Mutational analysis of a minibinder against a lycopene cyclase domain-containing protein

The site posed a problem of mixed chemistry: a binder had to cover aliphatic and aromatic side chains, lying mostly on strands, while accommodating the charged groups among them. The target was a lycopene cyclase domain-containing protein from the TACK group, possibly a single domain of it, and the binder was a 94-residue miniprotein. All structures and outcomes here were predicted by computation, and none was measured.

Target sequence: MPISIVLLLLSALHSYYAVLEAANRIGTLTYYTYLSGLPLPYLRTFLSAPSGSPEYTEVLTVQLAVDELFWLAVSYVAVRALQGRRTA

Starting binder sequence: SADLIRKLYGLPTIDEYKGLVKWARFKVDKAKKTSKDKDLIKEAEKALAKAEKAQKALDAAGDDDLELYEELADAIDDGNYEVFDILEEIAANN

Predicted starting complex, target first:
């Protein structure tokens, strides 16, 4: 598995909650989500309650593509840095 | 734009509504596999279809007109509320 893909997958360990509120004709709806991934979140997870179990996760395709390009760049720089180590 | 304004107030954006309707679809499809309440499942499908239609209309309209956006968002929320309410009733019948 490429280094950039491993970094992408590991970046999903960074997660944060995002609460969405909407009003309709009946009342106020609250949707509980959390977002995962760096530098942009590429996974969104929906919950029925603030402390509930994850019910459904969707992939945010554009953010995923941007993140993979980012981690490719990071892995390229890291490889070039290792190849160019200062031995003097 | 209407997306930016709504995001500042913690309200769902067009993309977030896309996800919310997919979540509602997932819950209805799961209930269809396990529930004997065929009449309630039919009502949940009808409510979900309303939410899906409104979500597709919002996706097509874009975020240029805040009034239209809020009208379509209300329709999505109405449909999703009905779906979740019906699914609670199905769960209570077990």
């Amino acid at each position: 598995m490429p280094i950039s893909i491993v970094l992408l997958l590991l970046s999903a360990l960074h997660s944060y909650y995002a609460v969405l509120e909407a009003a309709n004709r009946i009342g106020t709806l609250t949707y509980y989500t959390y977002l995962s991934g760096l530098p942009l979140p590429y996974l969104r997870t929906f919950l029925s309650a603030p402390s509930g179990s994850p019910e459904y996760t969707e992939v945010l395709t554009v953010q995923l593509a941007v993140d993979e390009l980012f981690w490719l760049a990071v892995s390229y720089v890291a490889v070039r840095a290792l190849q160019g180590r200062r031995t003097a | 734009s209407a997306d930016l304004i709504r995001k500042l107030y913690g309200l769902p954006t067009i993309d977030e509504y896309k996800g919310l309707v997919k979540w509602a679809r997932f819950k209805v499809d799961k209930a269809k596999k396990t529930s004997k309440d065929k009449d309630l499942i039919k009502e949940a499908e009808k409510a979900l279809a309303k939410a899906e239609k409104a979500q597709k209309a919002l996706d097509a309209a874009g975020d240029d007109d805040l009034e239209l956006y809020e009208e379509l968002a209300d329709a999505i929320d109405d449909g999703n509320y009905e779906v979740f309410d019906i699914l609670e009733e199905i769960a209570a019948n077990n």

In the starting model, the binder's helix 2 lay across target Leu20, Tyr31, Phe46 and Tyr56, with salt bridges to Arg44 and Glu55. Helix 4 met the target from Arg25 to Tyr31, and a binder loop touched target Glu21 and Ala22. Each mutant was made from the best binder so far, the working design, and compared with it.

1. Glu16 to Tyr with Phe26 to Pro scored below the working design. In helix 2, Glu16 had rested against target Leu20 and Phe26 against target Tyr56, but the mutant could not be placed reliably. Proline lacks a backbone NH and may have distorted the helix, although the two mutations were not separated.

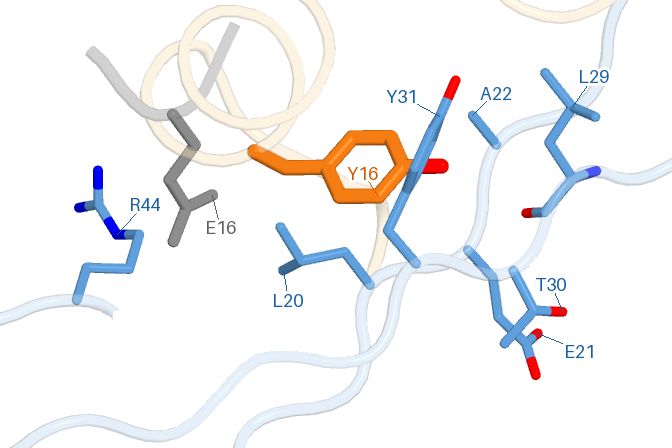
Glu16 to Tyr, overlaid on the earlier design's pose near target Leu20, Tyr31 and Arg44, with the old side chain gray, the new one orange and target residues blue. The close-ups each come from a single predicted structure, whose polar contacts are dashed; some don't hold up in repeat predictions, and the text doesn't count them.

2. Trp23 to Thr with Asp77 to Leu scored far below the working design and gave no dependable binding mode. Trp23 had covered target Phe46, Leu47, Ser48 and Tyr56 and hydrogen-bonded to Glu55, while Asp77, in helix 4, had touched target Leu29 and hydrogen-bonded to Tyr31. Threonine probably could not span the indole's surface, and leucine could not supply the aspartate's hydrogen bond.

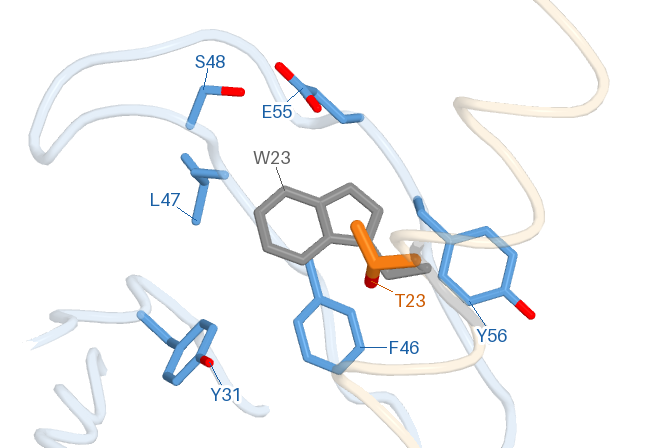
Trp23 to Thr, overlaid on the earlier design's pose near target Phe46, Leu47, Glu55 and Tyr56.

3. Phe26 to His scored level with the working design and was not kept. Both rings lay against target Tyr56, suggesting that a smaller, more polar ring served equally well.

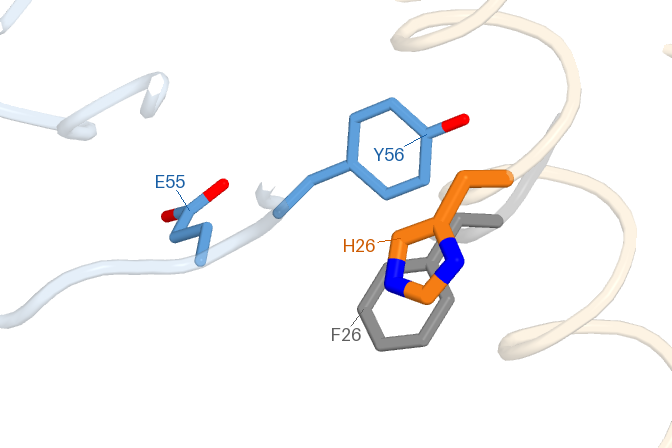
Phe26 to His beside target Glu55 and Tyr56.

4. The mutant combining Gly19 to Arg and Phe84 to Leu scored below the working design, and its placement was uncertain. Gly19 had only grazed target Phe46 and Glu58, whereas Phe84 had contacted target Tyr31. Crowding by arginine or loss of the aromatic pairing could have been responsible.

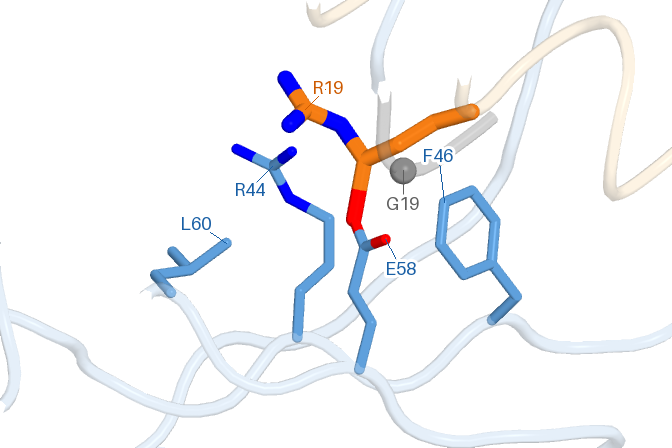
Gly19 to Arg near target Arg44, Phe46, Glu58 and Leu60.

5. Glu16 to Ser with Leu20 to Phe also scored below the working design, without a reliable pose. Serine was probably too short to reproduce the glutamate's contact with target Leu20. Phenylalanine may have fitted poorly where the binder's leucine had met target Tyr31 and Phe46.

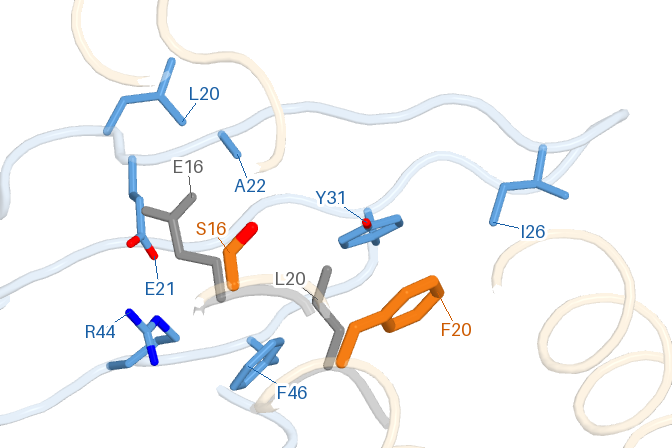
Leu20 to Phe and Glu16 to Ser near target Leu20, Tyr31 and Phe46.

6. Lys22 to Glu with Lys27 to Glu scored below the working design and left the complex poorly defined. Lys22 had leaned on target Tyr56, and Lys27 had formed a salt bridge with target Glu55. Charge repulsion near that glutamate was a plausible cause.

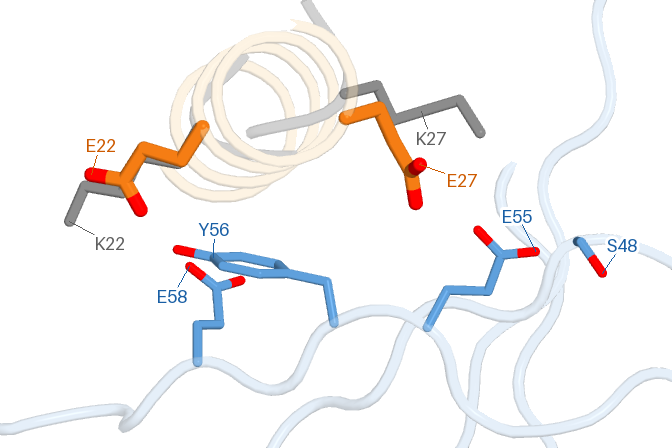
Lys22 to Glu and Lys27 to Glu near target Glu55, Tyr56 and Glu58.

7. Phe26 to Tyr with Asp77 to Glu scored about the same as the working design, which was retained. Tyr26 touched target Glu55 as well as Tyr56. Glu77 left target Leu29 and Tyr31 for Ala22 and Ala23, hydrogen-bonding to the Ala23 backbone and, through its own backbone, to Asn24. Binder Gly10 lost its backbone hydrogen bond to target Glu21, so gains and losses may have cancelled.

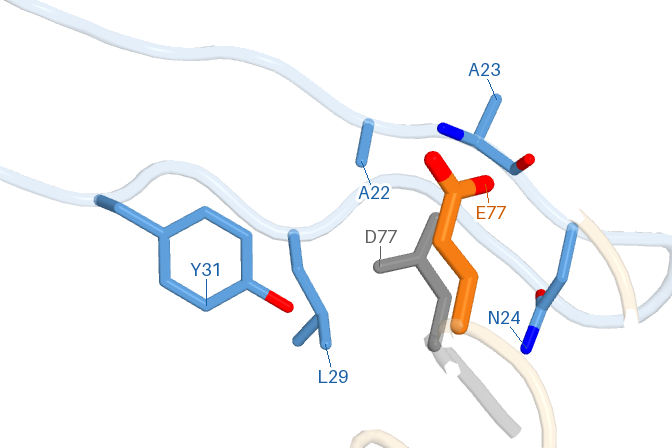
Asp77 to Glu among target Ala22, Ala23, Asn24, Leu29 and Tyr31.

8. Leu20 to Ile scored above the working design and replaced it. Isoleucine kept the same partners, target Tyr31 and Phe46, but contacts shifted elsewhere. Binder Pro12 reached target Tyr31, binder Asn80 hydrogen-bonded to that tyrosine, and binder Phe84 met target Leu29, while the salt bridge from binder Asp78 to target Arg25 disappeared. The β-branched side chain may have subtly reseated the binder.

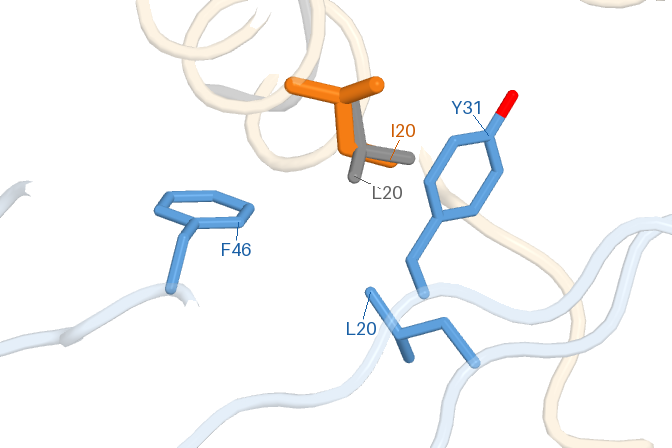
Leu20 to Ile against target Leu20, Tyr31 and Phe46.

9. Asp77 to Trp with Glu82 to Asp scored far above the working design, and both mutations were carried forward. Asp77 had offered only a hydrogen bond to target Tyr31. Trp77 instead lay against target Ala22, Asn24, Ile26, Gly27 and Leu29 and hydrogen-bonded to the backbone of Ala22 and Gly27. Binder Ile20 traded target Phe46 for Leu20, Pro12 moved from target Tyr31 to Glu21 and Ala22, and Gly10 lost its backbone bond. Position 82 made no lasting contact in either form, so the broad indole was the likelier cause, though it was not tested alone.

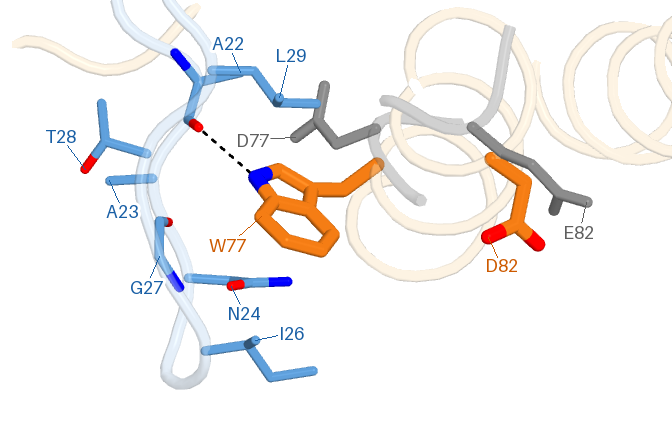
Asp77 to Trp and Glu82 to Asp, with target Ala22, Asn24, Ile26, Gly27 and Leu29.

10. Leu11 to Phe with Glu16 to Trp scored far below the working design, and no trustworthy pose emerged. Leu11, in the binder loop, had only brushed target Glu21 and Ala23, and Glu16 had contacted target Leu20. Added bulk or loss of the carboxylate may have disturbed the fit.

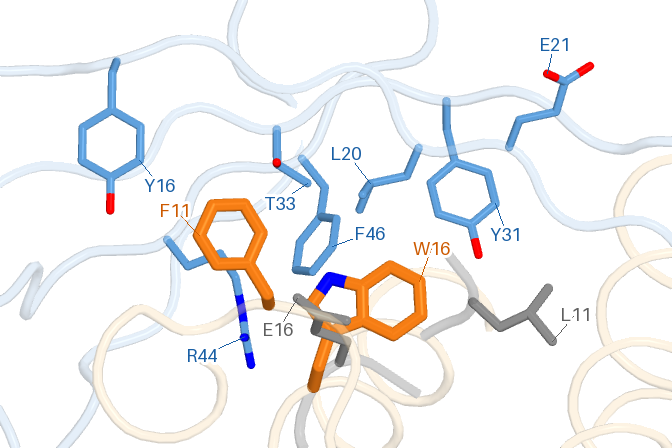
Glu16 to Trp and Leu11 to Phe near target Leu20, Glu21, Tyr31 and Arg44.

11. Lys22 to Gly with Phe26 to His scored above the working design and succeeded it. Glycine gave up most of the lysine's contact with target Tyr56. His26 kept the phenylalanine's contacts with target Glu55 and Tyr56 and added a hydrogen bond to Glu55. That bond may have helped, but histidine alone had been neutral in mutant 3, on an earlier background, so neither mutation could be given the credit.

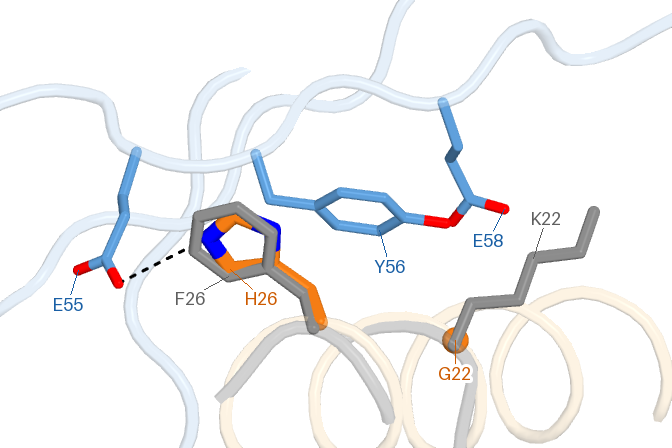
Phe26 to His and Lys22 to Gly near target Glu55, Tyr56 and Glu58.

12. Ile14 to Lys with Glu16 to Leu scored far below the working design and could not be positioned with confidence. Ile14 had made no persistent target contact, whereas Glu16 had lain against target Leu20, making position 16 the more direct change to the interface.

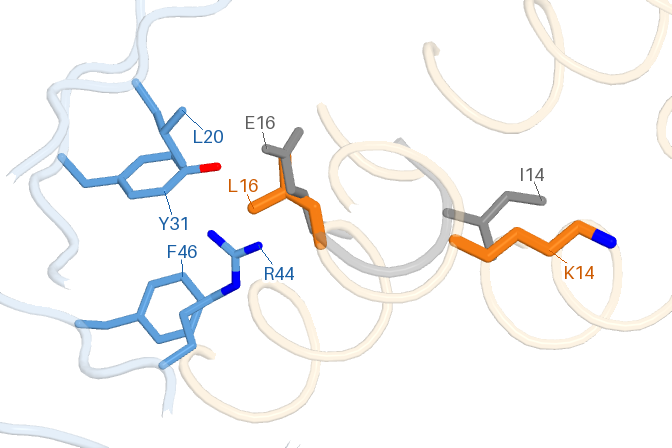
Glu16 to Leu and Ile14 to Lys near target Leu20, Tyr31, Arg44 and Phe46.

13. Glu16 to Leu alone likewise scored far below the working design, again without a reliable pose. This mutation was therefore sufficient for a large loss, although leucine might have seemed a natural partner for target Leu20. The glutamate's one contact did not explain the result; its charge may have mattered, since every replacement tried had removed it.

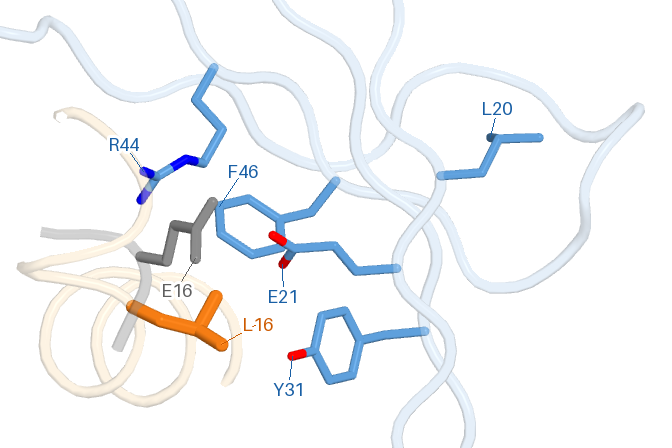
Glu16 to Leu near target Leu20, Glu21, Tyr31 and Arg44.

14. Trp23 to Phe with Lys27 to Arg scored on a par with the working design and was not adopted. Phe23 kept the tryptophan's contacts with target Tyr31, Phe46, Glu55 and Tyr56, missing only Leu47, and Arg27 preserved the salt bridge to Glu55. Binder Phe84 gained contact with target Tyr31, while binder His26 and Lys30 lost their polar bonds to target Glu55, as did Asn80 to Tyr31. Keeping a ring and a positive charge apparently sufficed.

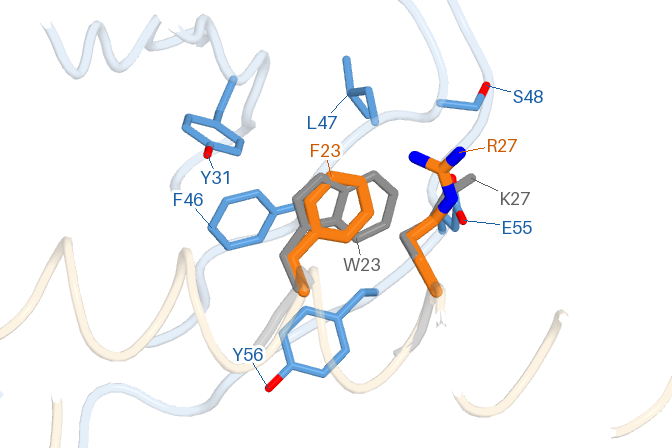
Trp23 to Phe and Lys27 to Arg near target Tyr31, Phe46, Glu55 and Tyr56.

15. Trp77 to Phe with Asn80 to Tyr scored far below the working design. Phe77 occupied much the same target patch but lost Ile26 and the hydrogen bond to the Ala22 backbone. Tyr80 lay against target Leu29 and Tyr31 without the asparagine's hydrogen bond to Tyr31, and binder Trp23 lost contact with target Leu47. Nonpolar contact seemed a poor substitute for the hydrogen bonds, though the mutations were not separated.

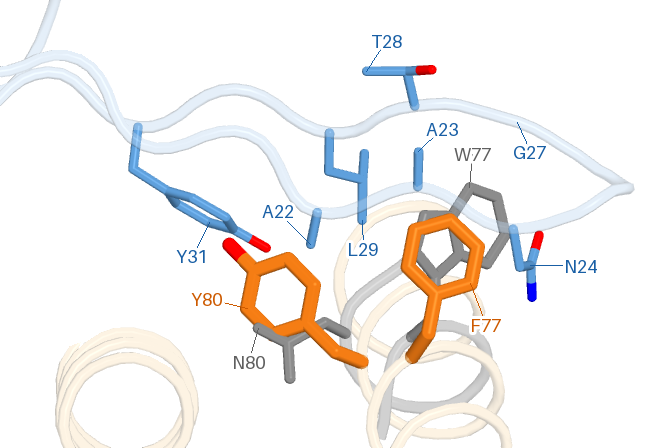
Trp77 to Phe and Asn80 to Tyr near target Ala22, Asn24, Leu29 and Tyr31.

16. Asp15 to Ser with Trp23 to Phe scored about level with the working design, which stayed in place. Serine gave up the salt bridge to target Arg44 and only skimmed Arg44 and Leu60, while Phe23 again kept every partner except target Leu47. Binder Ile20 regained target Phe46, Lys27 added contact with target Glu55, and Asn80 lost its bond to target Tyr31. Neither lost polar bond appeared essential in this setting.

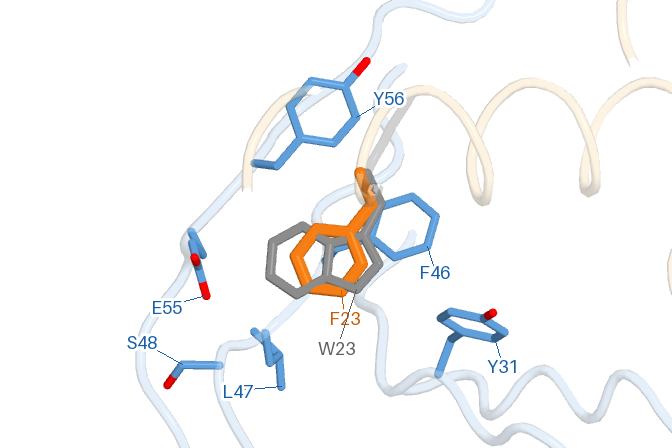
Trp23 to Phe near target Tyr31, Phe46, Leu47, Glu55 and Tyr56.

The best design overall was mutant 11, which scored far above the start and had a confidently predicted interface. It carried Leu20 to Ile, Lys22 to Gly, Phe26 to His, Asp77 to Trp and Glu82 to Asp.

Final binder sequence: SADLIRKLYGLPTIDEYKGIVGWARHKVDKAKKTSKDKDLIKEAEKALAKAEKAQKALDAAGDDDLELYEELADAIWDGNYDVFDILEEIAANN

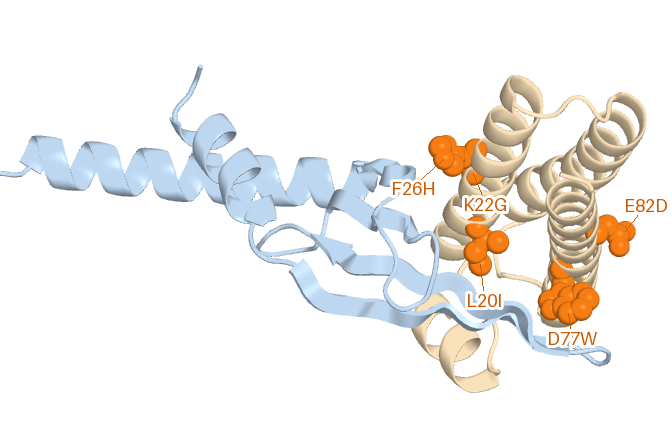
The whole final complex, with the target pale blue, the binder pale orange and side chains that differ from the start as orange spheres.

Against this target, the predictions favored two aromatic anchors. One was tryptophan at binder position 77, covering the target from Ala22 to Leu29 and hydrogen-bonding to its backbone. The other was tryptophan or phenylalanine at position 23, across target Tyr31, Phe46 and Tyr56. They also favored isoleucine at 20 against target Tyr31, glutamate at 16 beside target Leu20, and a ring at 26 against target Tyr56, best as histidine paired with Gly22. Target Glu55 was best met by a positive side chain at 27, while the Asp15 salt bridge and Asn80 hydrogen bond appeared dispensable.

The clearest thing to avoid was replacing Glu16, particularly with leucine. On the weaker evidence of paired mutations, the predictions also disfavored a small residue at 23, proline at 26, acidic residues at 22 and 27, larger side chains at 19 and 20, and phenylalanine at 77 with tyrosine at 80.